The target was protein GrpE from Nocardioides sp. JQ2195, possibly a single domain of it.

Target sequence: MALEERTLDLQRLQAEFLNYKRRVDRDRELIKENATFAALAPITEVLDNIDRARQHGPLEDGFRSIAEQLERVVAGQGLVRYGAPGDAFDPTIHDALSHLGEDAEVEVTTVKVVAKGGYKIGDRVVQAAQVLVVDPVTGSTED

Starting nanobody, numbered sequentially along the chain: EVQLVESGGGLVQAGGSLRLSCVASGIIYNFDTLAWYRQPPGNERDWVATIYGEETYYADSVKGRFTVSRDNAKNTLYLQMNSLEPEDTATYYCWDILGNIWGQGTLVTVSS

Co-folded model of the target and the binder:
């Protein structure tokens, strides 16, 4: 009787500990992911400026070498650039800045111009791609 | 401080032509992505044309009649408007899309 009560108490405590440990382990992974996110997010401003400089002509050799090194380092940490013409518009990863009219060749709103590239770490968006889109022709279907 | 200033508007007869200019002052890092919009009297702003790098895009209502271009050395965006119609009457604005900077507008009036 007293031994049975202590056994049930120990079993309950074990279950509570395992639940606590599982929660702590998950929280530690989230903290690590958030710390990586917070560290890399400001670097996207530098990457955007490098892209802008490339739009004005080839980079000077010394600057180009450092820029490429930075890009390799952040890619090695999981920072992935995204956004390309022809991508289906996805409001979770794209910001549509303007619509360029209707296009009979698309079935959904589609990225036409990538004005500013997007960045993500895994599934987490650091910076949405800033895009100009085209819309499908409305009101008619042939089949 | 970055500012966009449109010019070249005025009164023109139907079938005529005008060339609008939009001059940027200050530092504009994203002068490669620019647009023209117009606001007809009593209506909302309508998209007219967009330029990105060397690519140009036009609203259906102006295709073949309007041409957007730019001179990066002068920080100037142009809109050449040909074969003007009375429905082209509006205040025309240039827009730096990424900077979200609008000009003050230039009025175009097309009389029949």
């Amino acid at each position: 009787m007293a031994l049975e009560e202590r056994t049930l108490d120990l079993q309950r405590l074990q279950a509570e500990f395992l639940n606590y440990k599982r929660r702590v382990d998950r929280d530690r992974e989230l903290i690590k992911e958030n710390a990586t996110f917070a560290a890399l997010a400001p670097i996207t401003e530098v990457l955007d400026n490098i892209d802008r400089a490339r739009q004005h002509g080839p980079l000077e050799d010394g600057f180009r070498s450092i820029a490429e090194q930075l890009e390799r380092v952040v890619a090695g940490q999981g920072l992935v650039r995204y956004g390309a013409p022809g991508d289906a518009f996805d409001p979770t990863i794209h910001d549509a800045l303007s619509h360029l009219g209707e296009d009979a060749e698309v079935e959904v709103t589609t990225v036409k111009v990538v004005a500013k590239g997007g960045y993500k770490i895994g599934d987490r968006v650091v910076q949405a791609a800033q895009v100009l889109v085209v819309d499908p022709v409305t009101g008619s279907t042939e089949d | 401080e970055v500012q966009l200033v449109e010019s070249g508007g005025g009164l023109v007869q139907a079938g005529g032509s005008l060339r609008l200019s939009c001059v940027a002052s200050g530092i504009i890092y994203n002068f490669d992505t620019l647009a023209w919009y117009r606001q007809p009297p009593g209506n909302e702003r309508d998209w007219v044309a967009t330029i990105y790098g060397e690519e140009t895009y036009y609203a259906d209502s102006v295709k073949g009649r309007f041409t957007v271009s730019r001179d990066n050395a002068k920080n100037t965006l142009y809109l050449q408007m040909n074969s003007l119609e009375p429905e082209d009457t509006a205040t025309y604005y240039c827009w730096d899309i990424l900077g979200n900077i609008w000009g003050q507008g230039t009025l175009v009036t097309v009389s029949s």

All structures and binding outcomes here were predictions, with no experimental measurements behind them.

The first mutant, p.Tyr52Val, was predicted to bind worse than the starting design, which remained the reference. In CDR2, Tyr52 had packed against the target's Val113 and hydrogen-bonded to the backbone of its Val114. The mutant could not be placed with confidence, but valine is much shorter and has no hydroxyl, so it probably could not maintain those interactions.

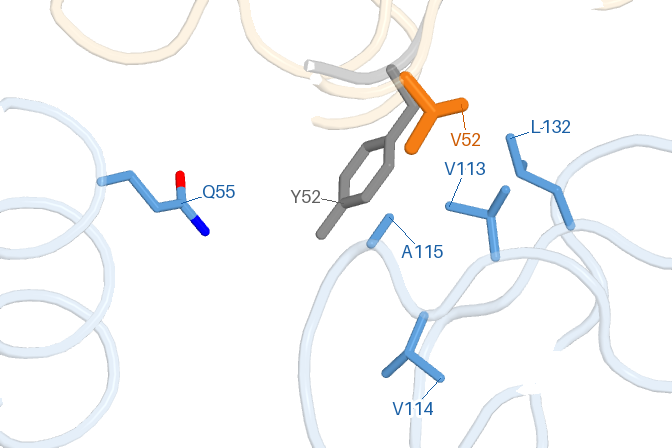
The p.Tyr52Val mutation laid onto the earlier pose near target Val113 and Val114, with the old side chain gray, the new one orange and target residues blue. Throughout, dashed lines are the polar contacts of just the one model drawn; some don't hold up in repeat predictions, and the text doesn't count them.

As a result of p.Tyr57Phe, predicted affinity increased, and this mutant became the reference. Either ring at this CDR2 position lay against the target's Leu100, Lys112 and Val113, so the contacts did not explain the gain. Possibly the hydroxyl had been costly to desolvate against a largely aliphatic surface.

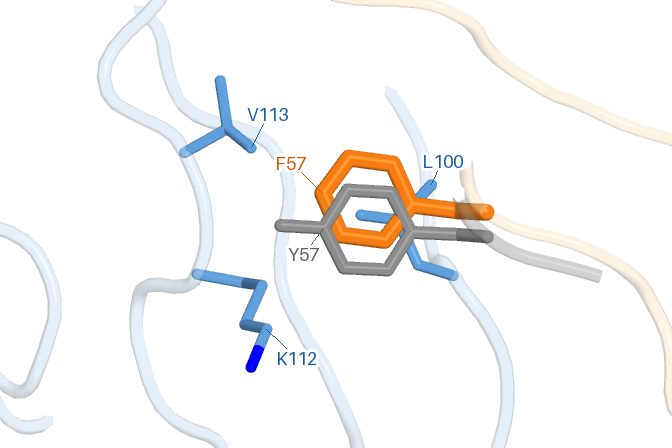
The p.Tyr57Phe mutation beside target Leu100, Lys112 and Val113.

With p.Asp32Ser, modelled binding suffered. Asp32 in CDR1 had rested against the target's Arg52, whereas serine only grazed the target's Gln55. The binder's Phe31 picked up contacts with target Arg52 and Ala53, and its Tyr52 with target Ala115, but these did not compensate. Removing a negative charge from beside an arginine was the likely cost, and the aspartate stayed.

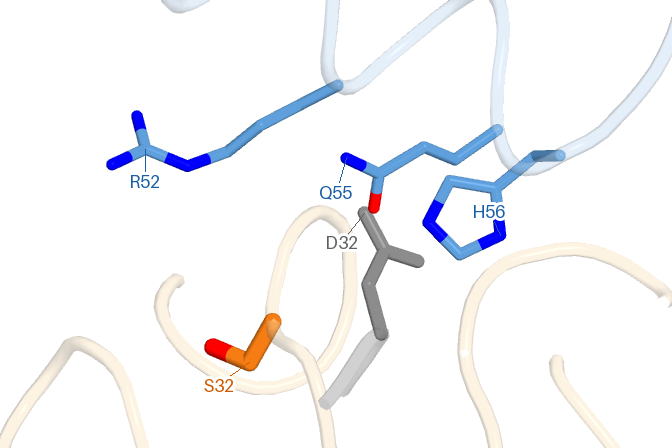
The p.Asp32Ser mutation near target Arg52, Gln55 and His56.

The calculation for p.Phe57Val gave much weaker binding, with no reliable pose. Valine kept the hydrophobic character but presumably lacked the breadth to cover the target's Leu100, Lys112 and Val113. Since both tyrosine and phenylalanine had covered them, the ring seemed to be what mattered.

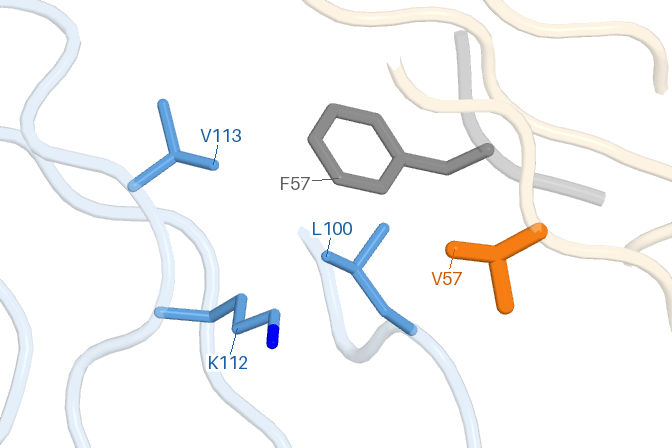
The p.Phe57Val mutation with target Leu100, Lys112 and Val113.

In CDR3, p.Ile97Leu made the nanobody a weaker binder in the prediction. Ile97 had nestled against the target's Leu97 and Leu132, and the mutant's placement was uncertain. Leucine has the same volume but branches one carbon farther out, which suggested that this site was sensitive to shape.

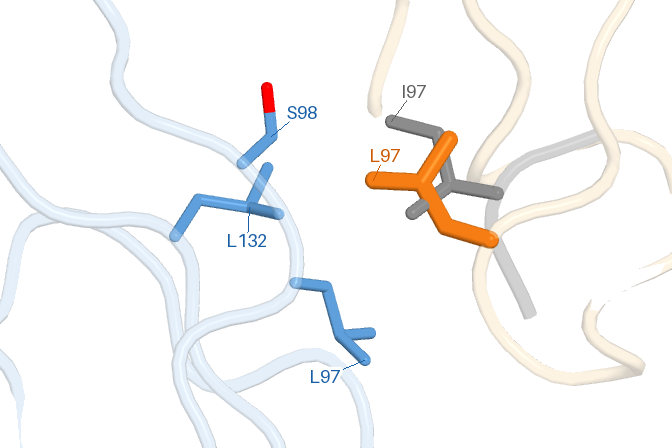
The p.Ile97Leu mutation near target Leu97 and Leu132.

Set against the reference, p.Ile97Ala was predicted to bind far worse. Again there was no trustworthy pose. A lone methyl group would probably leave a gap where isoleucine had met the two target leucines, a larger insult than rearranging the same carbons.

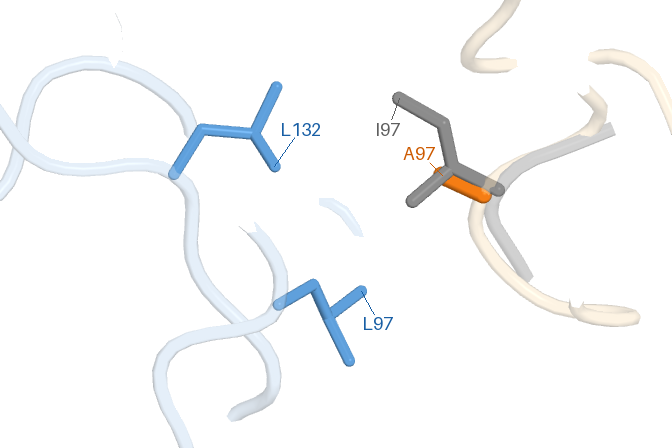
The p.Ile97Ala mutation with target Leu97 and Leu132.

The p.Gly53Ile mutant was expected to bind the target better, and it became the reference. The CDR2 glycine had made no consistent contact, while isoleucine reached the helical Gln55 of the target and packed against it. The gain plausibly came from filling unused space, since even a polar residue like glutamine offers methylene groups to a nonpolar neighbor.

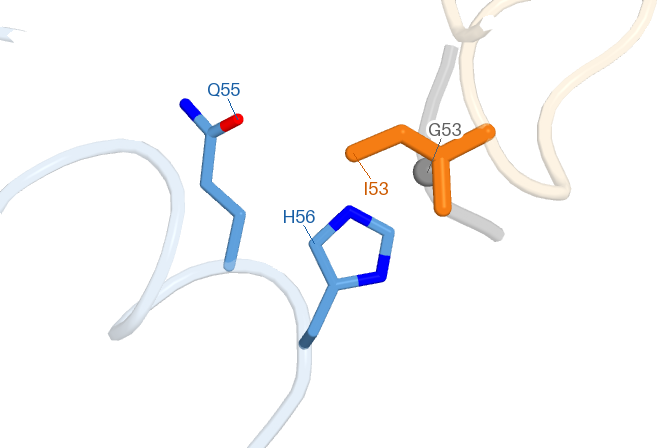
The p.Gly53Ile mutation beside target Gln55 and His56.

With p.Ile53Phe/p.Leu98Tyr, predicted affinity decreased sharply. Ile53 had lain against the target's Gln55, and Leu98 in CDR3 against its Ala115 and Gln130. The double mutant had no dependable pose. Either ring might have been too bulky for its site, but the blame could not be assigned, and neither mutation was kept.

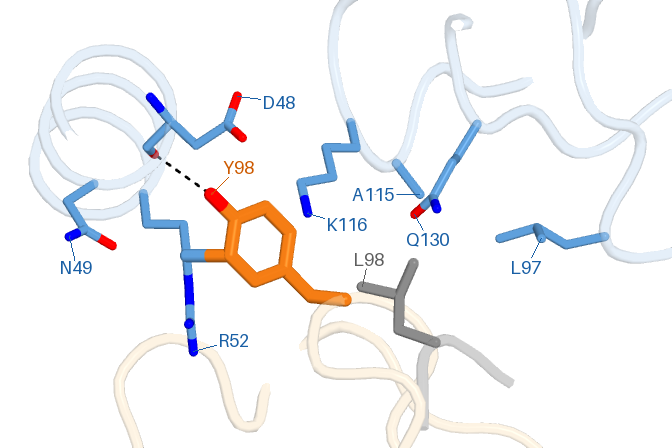
The p.Leu98Tyr mutation among target residues including Arg52, Leu97, Ala115 and Gln130.

For p.Ile97Gln, modelled binding suffered badly, and the complex could not be confidently modelled. In the reference, isoleucine still sat against the target's Leu97 and Leu132. Those side chains offer no hydrogen-bonding partners, so an amide there would probably give up its water for little return.

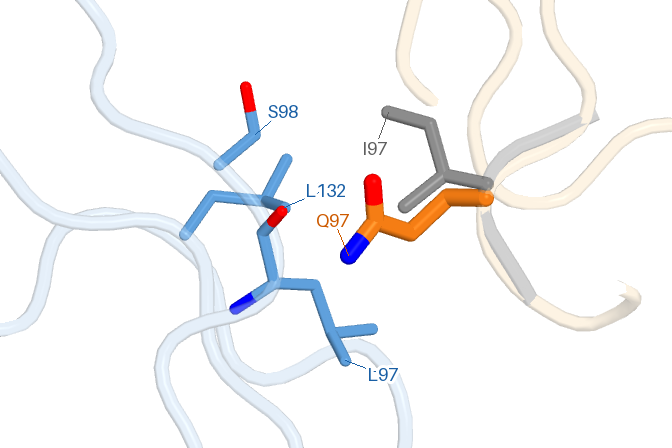
The p.Ile97Gln mutation laid onto the earlier pose near target Leu97, Ser98 and Leu132.

Computed binding for p.Gly99Asp was essentially unaltered, and the reference stood. Neither residue at this CDR3 position made sustained contact with the target. The added charge presumably stayed in solvent, where it neither helped nor hurt.

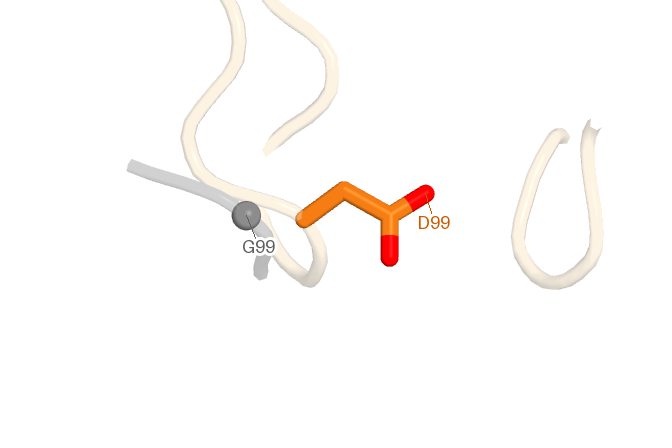
The p.Gly99Asp mutation, with no target residue close enough to be drawn.

The pair p.Tyr52Val/p.Ile97Trp rendered the nanobody a far weaker predicted binder, without a credible pose. In the reference, Tyr52 hydrogen-bonded to the target's Gln55 and packed on its Val113, while Ile97 met the two target leucines. The valine had already been unfavorable alone in the starting design. Tryptophan may have added crowding, but its contribution was not isolated.

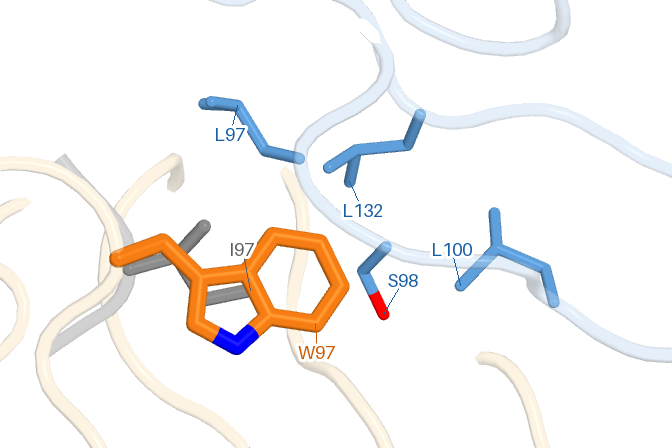
The p.Ile97Trp mutation laid onto the earlier pose near target Leu97, Leu100 and Leu132.

Compared with the reference, p.Tyr29Gln/p.Thr33Val was predicted to bind better, and both CDR1 mutations were carried forward. Position 29 only brushed the target's Arg52, whether as tyrosine or glutamine. Thr33 had skimmed the target's Ala115 and Leu132, whereas valine packed properly against that leucine, although the binder's Leu98 lost its packing on target Ala115. Swapping a hydroxyl for a methyl suits a leucine neighbor, but neither mutation was tested alone, so the gain belonged to the pair.

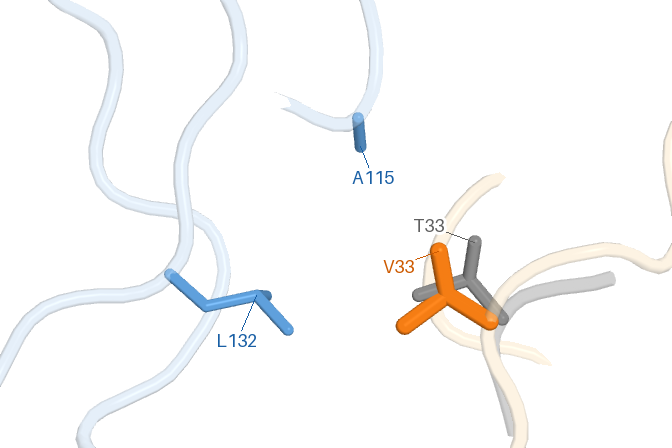
The p.Thr33Val mutation beside target Ala115 and Leu132.

The p.Asn30Leu/p.Glu55Trp mutant was expected to bind far worse and could not be positioned reliably. Asn30 in CDR1 had packed against the target's Arg52, while Glu55 in CDR2 had no stable contact. Leucine may have been a poor neighbor for the charged arginine, or tryptophan may have disturbed CDR2. The two effects could not be separated, and both mutations were dropped.

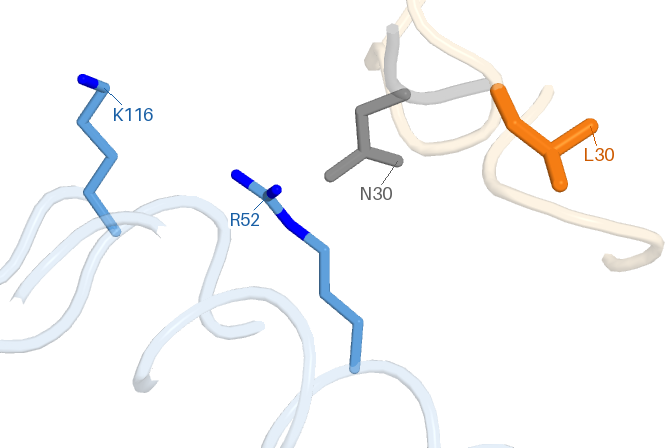
The p.Asn30Leu mutation near target Arg52 and Lys116.

As a result of p.Ile97Arg, predicted affinity fell steeply, and no convincing pose emerged. By now Ile97 packed only on the target's Leu97, yet it still resisted replacement. A long, charged side chain was probably ill suited to that nonpolar site, consistent with the earlier signs that it required both hydrophobicity and a particular shape.

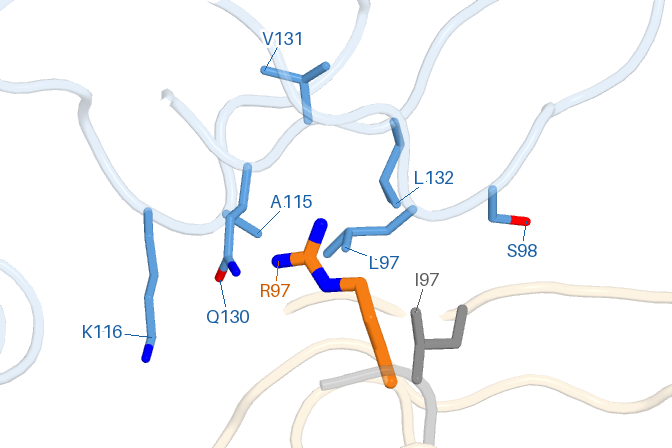
The p.Ile97Arg mutation laid onto the earlier pose near target Leu97, Gln130 and Leu132.

With p.Leu98Gln, modelled binding suffered greatly. Leucine and glutamine alike made only glancing contact with the target's Leu97, Ala115 and Gln130, so the local contacts did not account for so large a drop. The binder's Asn30 did lose its packing against the target's Arg52, hinting that the leucine helped hold the loops in place. The mutation was not kept.

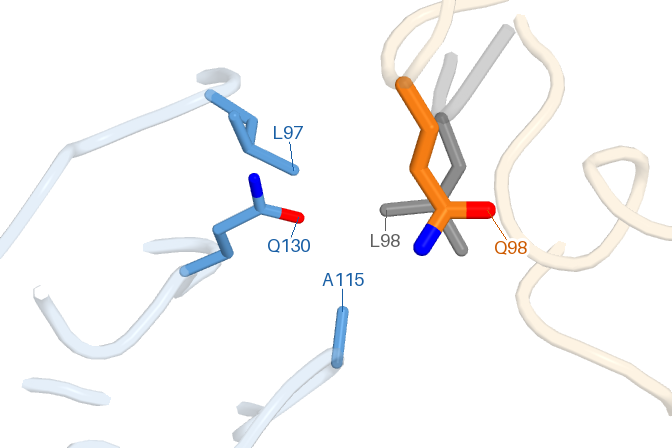
The p.Leu98Gln mutation near target Leu97, Ala115 and Gln130.

The best design overall was p.Tyr29Gln/p.Thr33Val/p.Gly53Ile/p.Tyr57Phe. It was predicted to bind far better than the starting nanobody, although its modelled interface was only moderately confident.

Final sequence: EVQLVESGGGLVQAGGSLRLSCVASGIIQNFDVLAWYRQPPGNERDWVATIYIEETFYADSVKGRFTVSRDNAKNTLYLQMNSLEPEDTATYYCWDILGNIWGQGTLVTVSS

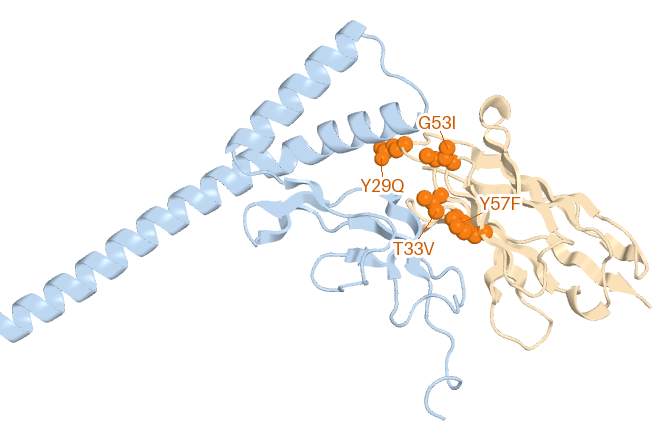
The whole final complex, with the target pale blue, the binder pale orange and side chains that differ from the start shown as orange spheres.

Taken together, the predictions favored closely fitted nonpolar side chains against the target's strands and neighboring loop. That meant phenylalanine at binder position 57, over target Leu100, Lys112 and Val113, and isoleucine at 97, against target Leu97. Valine at 33 met target Leu132, though it was only tested alongside Gln29. The binder's Tyr52 joined the strand and helical surfaces, packing on target Val113 and Ala115 and hydrogen-bonding to target Gln55 and the Val114 backbone. In the framework, which was never mutated, Trp47 covered target Leu100 and Gly101, and Tyr37 hydrogen-bonded to target Ser98. Thr50 of CDR2, also untested, lay against target Leu100.

On the helical side, the predictions favored aspartate at binder position 32, which in the final model formed a salt bridge with target Arg52 and a hydrogen bond to target His56. The binder's Asn30 also rested on that arginine, and its Ile53 filled the space beside target Gln55 and His56. The changes to avoid, by these predictions, were shrinking the binder's aromatics at 52 or 57, removing the charge at 32, altering the shape or polarity of Ile97, and making Leu98 polar, however light its contacts looked.